# A nanobody against a surface-adhesin protein E-like domain

The starting design is a 121-residue nanobody that lays CDR1 and CDR3 across the strands of its target, a surface-adhesin protein E-like domain-containing protein from Pseudomonadota, while CDR2 meets a neighbouring loop. Every structure and binding outcome here is computed, not measured.

Target: MCKWTCVTVLLALLAGGQALAAEWSPLKIDEHTVREVDKASIARIGPTVMFTARHTFADLNEYKVKRHEAKYLQIQYRANCDSRILAQLATAAYDEKMVLISKLQIQSPQDAPITKGSIDELMLNFVCNGGK

Starting nanobody: QVQLQESGGGLVQAGGSLRLSCTYSGQTFFIFSMGWFRQAPGKERETVATIRLSDGSTQYADAVKGRFTISRDNAKDTVYLEMNSLKPEDTAVYYCASALVDSGASGFVNWGQGTQVTVSS

The two are predicted to dock like this:
């Protein structure tokens, strides 16, 4: 009896919404951004994992070309834990008050192999190990 | 959506120079950085140079350091790749791409159609 409700919740996450009980785990902090994964968003089916990541910008003036109002980007990812590839599916930009500024659906998501030592590797390892 | 259009490719003799241009349009709010990539026949596509649009900071592949320069003109929504001291091994299709965030290869999510550069010996 949960089929329709579960599908609806997944569609809301893909539409740039976030789970009410988001659980942001920081994976990397540097002078420009804080890079996080929402543990509550991790959904695995076989080798495939869907999850939401967030980029928090440390200084809004750092990104003052057409993005100077965005504090957060939330990015929907698809990962494959066996082939170790990652794709960005959609993103949403938010201001400091978490008001949506704009959304982008990536029309042809491309699977990319991860680069060793990159944030992509950190995210993949984290989500493929159950958010640990 | 983000649209990217490359131009400036062509045939040049070894030691020569070319300047590639990439104009971007559409939802440019979502462009954090731009990059040039290349793919030679039978090889995987590789990063050539990237530039952050906000502050102009750059990164280069080792093979092109000192010979190629990436630059931006934010007023024209355009990035350039100036290629000097060209070698036959620089022969490839060159692609412009845009990134939402600094996230390695997975960050580049919009791609142009490519422009051919051929360096004859």
């Amino acid at each position: 009896m949960c089929k329709w409700t579960c599908v609806t919740v997944l569609l809301a996450l893909l539409a740039g919404g976030q789970a009410l009980a988001a659980e942001w785990s920081p994976l990397k902090i540097d002078e420009h951004t804080v890079r996080e994964v929402d543990k509550a968003s991790i959904a695995r089916i076989g080798p495939t994992v869907m999850f939401t990541a967030r980029h928090t910008f440390a200084d809004l003036n750092e990104y003052k070309v057409k993005r100077h109002e965005a504090k957060y980007l939330q990015i929907q990812y698809r990962a494959n834990c066996d082939s170790r590839i990652l794709a960005q599916l959609a993103t949403a930009a938010y201001d400091e008050k978490m008001v949506l500024i704009s959304k982008l659906q990536i029309q042809s998501p491309q699977d990319a192999p991860i680069t060793k030592g990159s944030i992509d590797e950190l995210m993949l390892n984290f989500v493929c190990n159950g958010g640990k | 959506q983000v649209q990217l259009q490359e131009s400036g490719g062509g045939l040049v003799q070894a030691g020569g120079s070319l300047r590639l241009s990439c104009t971007y349009s559409g939802q440019t709010f979502f462009i954090f950085s731009m990059g040039w990539f290349r793919q030679a026949p039978g090889k995987e596509r590789e990063t050539v140079a990237t530039i952050r649009l906000s502050d102009g900071s750059t990164q280069y592949a080792d093979a092109v350091k000192g010979r190629f320069t990436i630059s931006r003109d934010n007023a024209k929504d355009t990035v350039y790749l100036e290629m000097n001291s060209l070698k036959p091994e620089d022969t490839a299709v060159y692609y412009c791409a845009s990134a939402l965030v600094d996230s390695g290869a997975s960050g580049f999510v919009n791609w142009g159609q490519g422009t051919q550069v051929t360096v004859s010996s």

Numbering is sequential along each chain, not by antibody convention. In CDR1, Phe29 and Phe30 pack against the target. In CDR2, Arg52 forms a salt bridge with target Glu62, and CDR3 hydrogen-bonds to target Arg35, Gln88 and Asp120. Mutations are always in the nanobody, and each variant is built on the current lead.

## Thr28 to Asn, Ser103 to Thr, Gly107 to Leu

Ser103 hydrogen-bonds to target Asp120, while Thr28 and Gly107 only graze the surface. These mutations shift predicted binding very unfavorably. No reliable pose emerges, perhaps because the added bulk crowds CDR3.

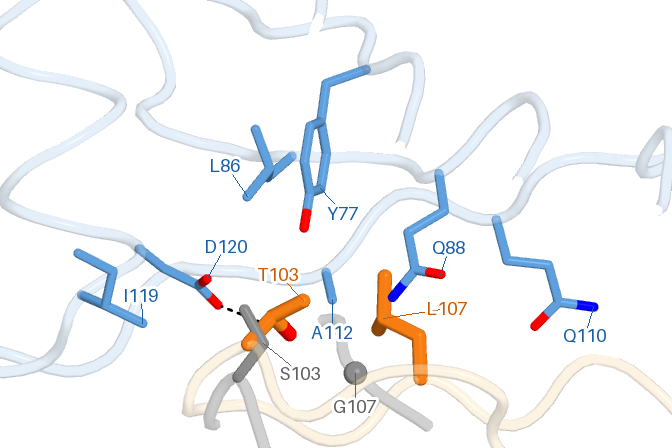
Ser103 to Thr and Gly107 to Leu near target Gln88 and Asp120, with old side chains gray, new ones orange and target residues blue. In every panel, a dashed line is a polar contact in that particular model; the description keeps to bonds found in a majority of the models.

## Phe32 to Tyr, Val101 to Asp, Ser106 to Ala

Phe32 packs on target Tyr63, Val101 on His55 and Ile75, and Ser106 bonds to Gln88 and Asp120. Predicted affinity is higher, and this variant becomes the current lead. Tyr32 keeps its packing and Ala106 gives up the serine's bonds. Asp101 adds hydrogen bonds to target His55 and Gln88, and the nanobody's Asp102 now pairs with Arg35. A carboxylate plausibly suits this partly polar patch.

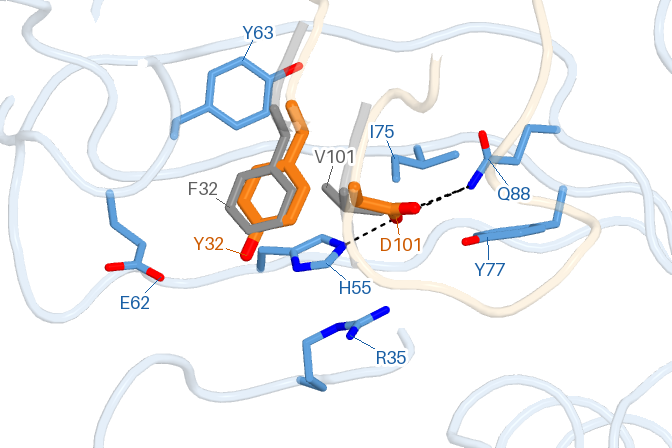
Val101 to Asp and Phe32 to Tyr, with target His55, Tyr63 and Gln88.

## Phe29 to Ser, Asp102 to Pro, Ala105 to Arg

Phe29 lies against target Tyr63, His68, Ala70, Ala93 and Ile101, Asp102 pairs with Arg35, and Ala105 brushes Ala112. Modelled binding improves greatly, and all three mutations are carried forward.

Ser29 rests on target Lys66, and Tyr32 gains a hydrogen bond to Glu62. Pro102 packs on target His55 and Phe57, leaving Arg35 to Asp101. Arg105 lies along target Ala112 and Pro113, its backbone bonding to Asp120. Proline may stiffen CDR3 while a smaller residue lets CDR1 resettle, but the contributions cannot be separated.

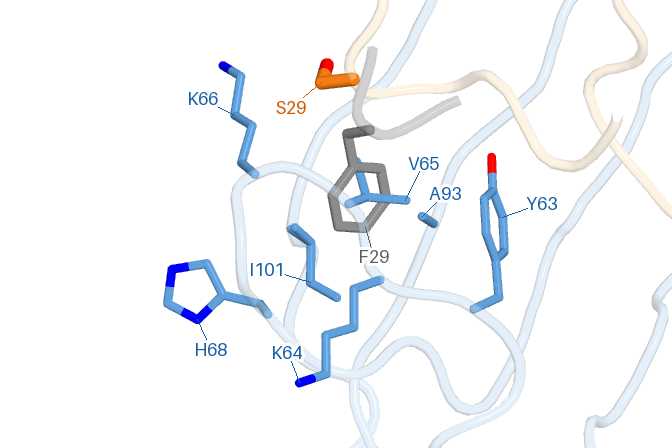
Phe29 to Ser, with target Tyr63, Lys66 and His68.

## Ser29 to Phe, Phe30 to Ser, Tyr32 to His

Ser29 touches target Lys66, Phe30 covers Val65, Thr91 and Ser102 through Leu104, and Tyr32 meets Phe57, Glu62 and Tyr63. The complex is predicted to be far looser. In a different pose, Phe29 and Ser30 find no stable partner, and His32 retains only target Tyr63. Apparently a ring at 29 cannot replace one at 30.

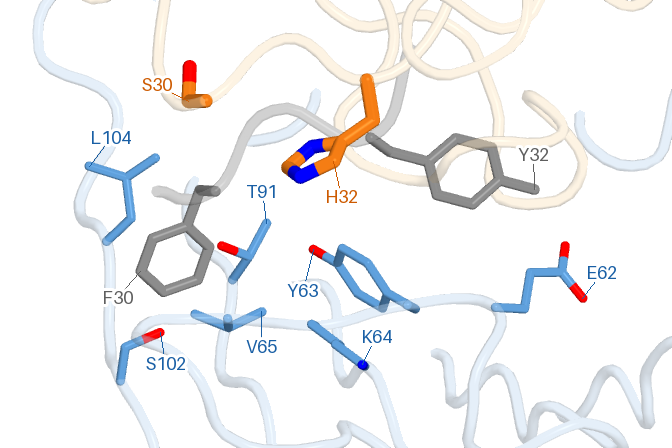
Phe30 to Ser and Tyr32 to His, with target Glu62, Tyr63 and Leu104.

## Phe30 to Tyr, Asp101 to Phe, Ser103 to Ala

Phe30 supplies CDR1's broadest packing, Asp101 engages target Arg35 and Gln88, and Ser103 bonds to Arg35 and Tyr77. Computed binding shifts sharply for the worse. The nanobody cannot be placed with confidence, possibly because both side chains holding target Arg35 are gone.

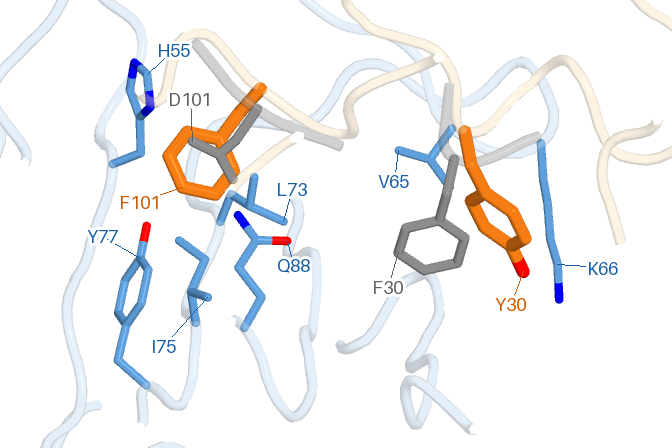
Phe30 to Tyr and Asp101 to Phe, with target Val65, Ile75 and Gln88.

## Ser29 to Gly, Arg52 to Ser, Arg105 to Tyr

Ser29 contacts target Lys66, Arg52 pairs with Glu62, and Arg105 covers Ala112 and Pro113. Predicted affinity is much lower than the current lead's. Tyr105 reproduces the arginine's contacts, but Gly29 only skims the target and Ser52 disengages. The lost salt bridge is a reasonable suspect.

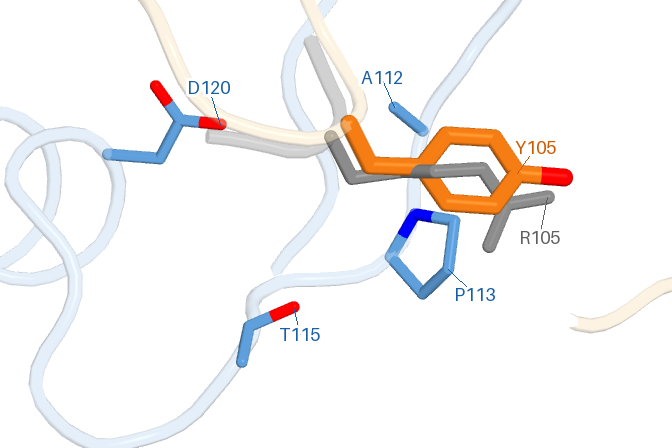
Arg105 to Tyr, with target Ala112, Pro113 and Asp120.

## Tyr32 to His, Leu100 to Ile, Ser103 to Arg

Tyr32 bonds to target Glu62, Leu100 packs on Leu104 and Ile106, and Ser103 bonds to Arg35 and Tyr77. The variant is impaired in modelled binding. The pose shifts: His32 bonds to the backbone of target Lys64, Ile100 moves to Thr91, and Arg103 pairs with Glu62. The nanobody's Glu44 also approaches target Glu121, a repulsion that may offset the new salt bridge.

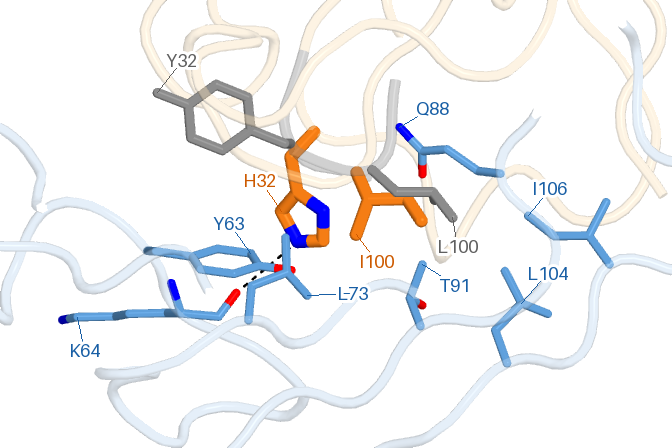
Leu100 to Ile and Tyr32 to His, with target Tyr63, Lys64 and Thr91.

## Ser29 to Trp, Ser103 to Arg, Arg105 to Met

These residues contact target Lys66, Arg35 and Pro113, respectively. The predicted complex is much looser. Trp29 still meets target Lys66, while Met105 loses its hold. Arg103 pairs with target Asp120 but sits near the like-charged Arg35, and the nanobody's Asp101 and Gly104 lose hydrogen bonds. Arginine probably disturbs a network that serine fits.

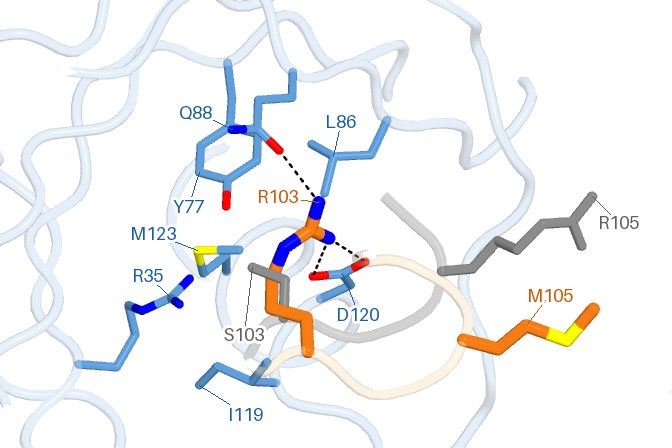
Ser103 to Arg and Arg105 to Met, with target Arg35, Tyr77 and Asp120.

## Leu100 to Met, Asp101 to Tyr, Val109 to Thr

Leu100 and Val109 both pack on target Ile106, and Asp101 pairs with Arg35. Predicted binding takes a strongly unfavorable turn. Met100 moves to target Thr91, and Thr109 comes away. Tyr101 packs on target His55 and Ile75 and bonds to Asp120, evidently too little to replace the salt bridge and lost packing.

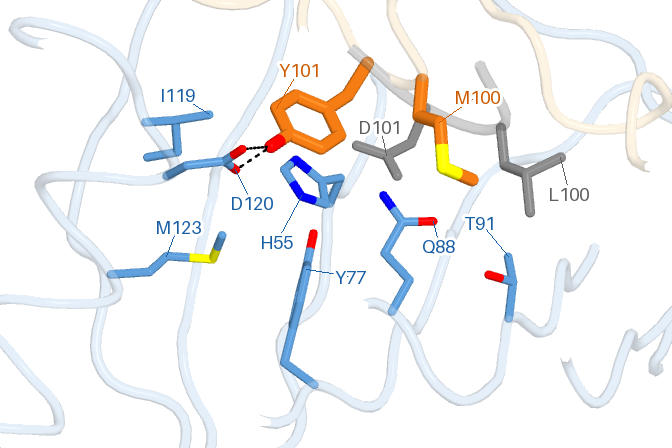
Asp101 to Tyr and Leu100 to Met, with target His55, Thr91 and Asp120.

## Phe30 to Tyr, Tyr32 to Phe, Leu100 to Phe

Phe30 and Leu100 share target Leu104 and bond to Tyr63 through their backbones, while Tyr32 bonds to Glu62. Computed affinity is far lower. The nanobody shifts, with Tyr30 keeping only target Leu104, Phe32 only Tyr63, and Phe100 reaching Thr91. This region seems to select for shape as well as hydrophobicity.

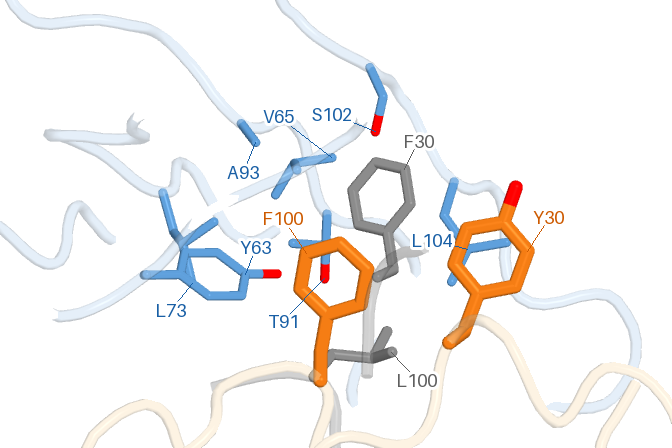
Leu100 to Phe and Phe30 to Tyr, with target Tyr63, Thr91 and Leu104.

## Gln27 to Ile, Tyr32 to Thr, Gly104 to Leu

Gln27 grazes target Leu104, Tyr32 packs around Tyr63, and the Gly104 backbone bonds to Asp120. Modelled binding is severely impaired. No dependable pose results, and either losing the ring or filling the glycine's space could be responsible.

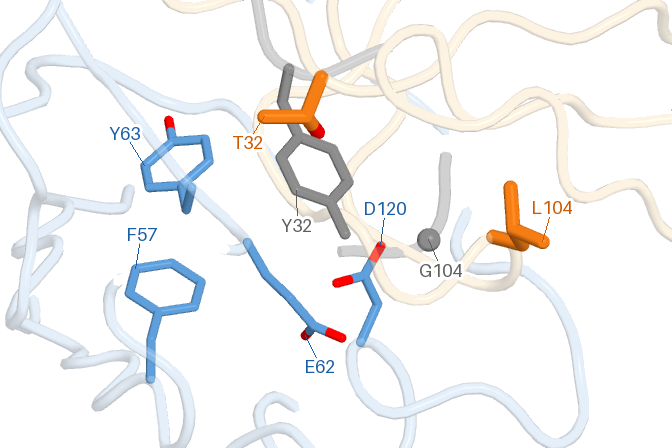
Tyr32 to Thr and Gly104 to Leu, with target Tyr63 and Asp120.

## Asp101 to Asn, Gly104 to Arg, Gly107 to Leu

Asp101 pairs with target Arg35, Gly104 bonds to Asp120, and Gly107 brushes Gln88. A far looser complex is predicted. Its geometry is uncertain, but replacing both glycines may deny CDR3 the turns it needs.

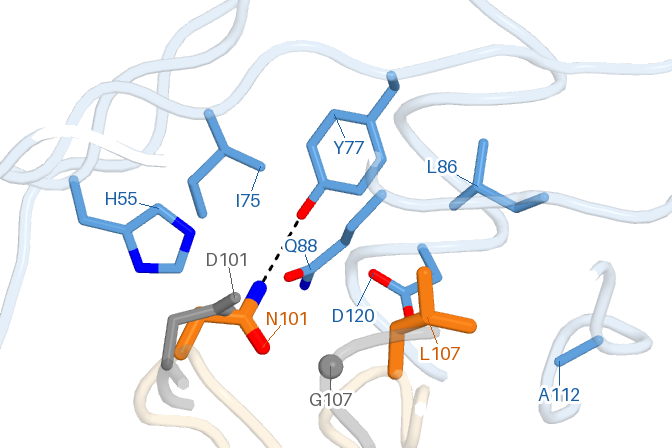
Asp101 to Asn and Gly107 to Leu, with target Ile75 and Gln88.

## Ser29 to Gly, Phe30 to Val, Arg105 to Leu

Ser29 rests on target Lys66, Phe30 spans Val65 to Leu104, and Arg105 covers Pro113. These mutations move computed binding steeply downward. No pose is convincing; valine may be too short to bridge the surfaces that Phe30 does.

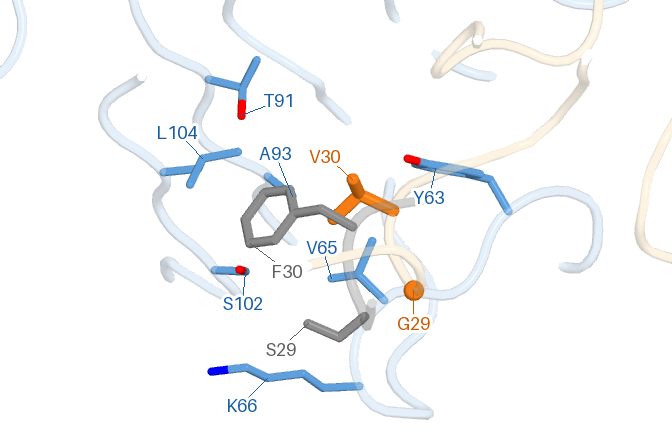
Phe30 to Val and Ser29 to Gly, with target Val65, Lys66 and Leu104.

## Phe30 to Lys, Ser54 to Asn, Gly107 to Asn

Phe30 packs on target Val65 and Leu104, Ser54 bonds to the Glu62 backbone, and Gly107 lies near Gln88. Expected affinity is much lower. The docking is unresolved, though lysine's charge would plausibly sit poorly on Phe30's largely nonpolar patch.

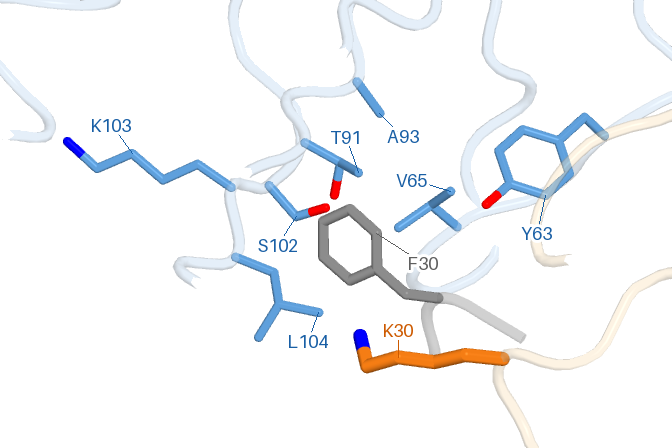
Phe30 to Lys, with target Val65, Thr91 and Leu104.

## Pro102 to Thr, Gly104 to His, Arg105 to Val

Pro102 packs on target His55 and Phe57, while the backbones of Gly104 and Arg105 bond to Asp120. Predicted binding is heavily impaired. Without a trustworthy pose, a change in CDR3's shape is only a guess at the cause.

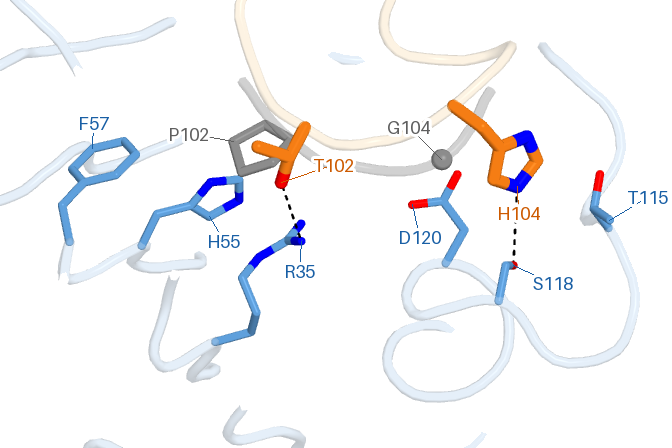
Pro102 to Thr and Gly104 to His, with target His55, Phe57 and Asp120.

## Arg52 to Tyr, Ala106 to Asp, Val109 to Leu

Arg52 pairs with target Glu62, Ala106 touches Leu86 and bonds to Asp120, and Val109 packs on Gln88 and Ile106. The modelled complex is far looser. In a shifted pose, Tyr52 disengages, Asp106 moves to target Ser118 and Ile119, and Leu109 to Tyr77 and Leu86. Besides the lost salt bridge, an acid beside target Asp120 is probably unwelcome.

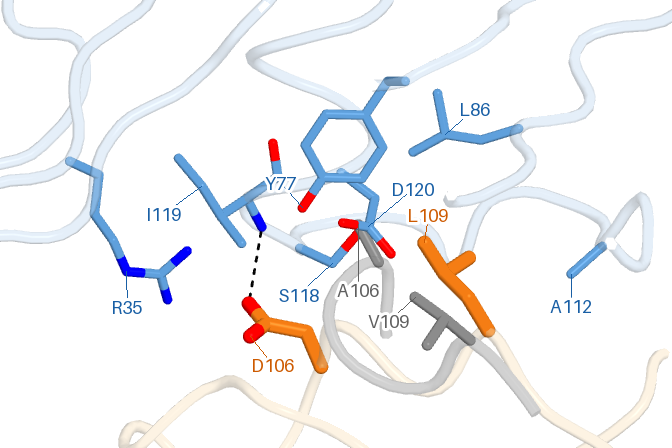
Ala106 to Asp and Val109 to Leu, with the old nanobody laid onto the new pose, near target Tyr77, Leu86 and Ile119.

## Tyr32 to Trp, Arg52 to Glu, Ser103 to Asp

Tyr32 and Arg52 both hold target Glu62, and Ser103 bonds to Arg35 and Tyr77. The predicted shift in binding is large and unfavorable. No placement is secure, perhaps because the new acids would lie near target Glu62 and Asp120.

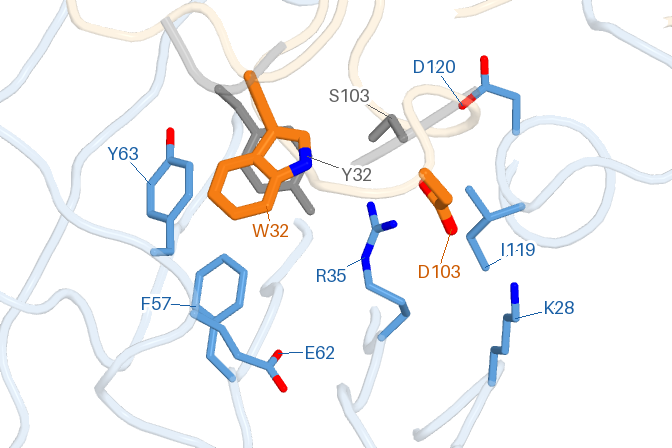
Tyr32 to Trp and Ser103 to Asp, with target Arg35, Glu62 and Asp120.

## Phe30 to Asp, Leu100 to Ile, Gly104 to Tyr

Phe30 and Leu100 pack on target Leu104, and Gly104 bonds to Asp120. Computed affinity falls far below the current lead's. The pose is indeterminate, with a charge at 30 and bulk at 104 both plausible causes.

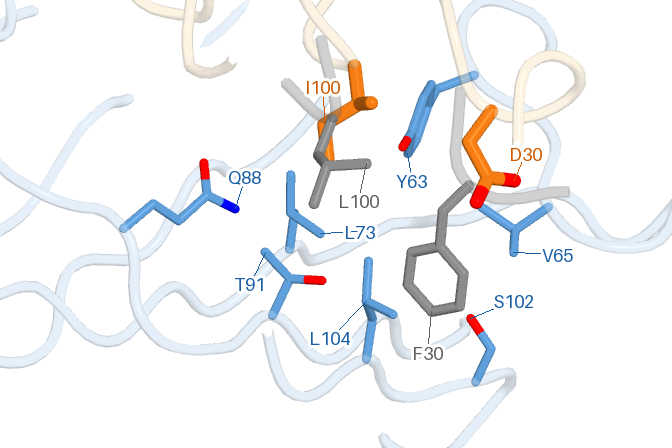
Phe30 to Asp and Leu100 to Ile, with target Val65, Thr91 and Leu104.

## The resulting design

The best design comes from the third variant and carries Ser29, Tyr32, Asp101, Pro102, Arg105 and Ala106. It is predicted to bind far better than the start, through a confidently modelled interface.

Final nanobody: QVQLQESGGGLVQAGGSLRLSCTYSGQTSFIYSMGWFRQAPGKERETVATIRLSDGSTQYADAVKGRFTISRDNAKDTVYLEMNSLKPEDTAVYYCASALDPSGRAGFVNWGQGTQVTVSS

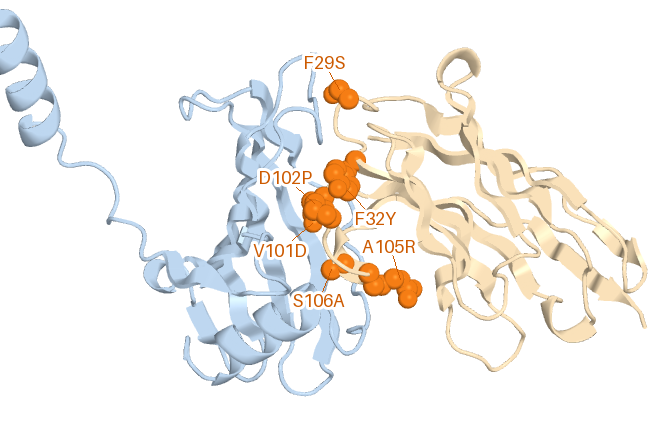
The final complex, with the target pale blue, the nanobody pale orange and side chains that differ from the start as orange spheres.

## What this target wants

Because mutations came in groups, preferences at single positions are inferences. In CDR1 and CDR2, the predictions favor a small Ser29, Phe30 across target Val65 and Leu104, and Tyr32 and Arg52 converging on target Glu62.

In CDR3, they favor aliphatic Leu100 and Val109 against target Ile106, an acid at 101 and a small hydroxyl at 103 for target Arg35, and Pro102 against His55 and Phe57. Gly104, Arg105 and Ala106 present their backbones to target Asp120, with the long Arg105 side chain lying over Pro113.

The predictions argue against replacing Phe30, removing the positive charge at 52, enlarging 103, or placing acids near target Glu62 and Asp120. Gly104 and Gly107 look best left alone, since no variant that replaces either yields a reliable pose.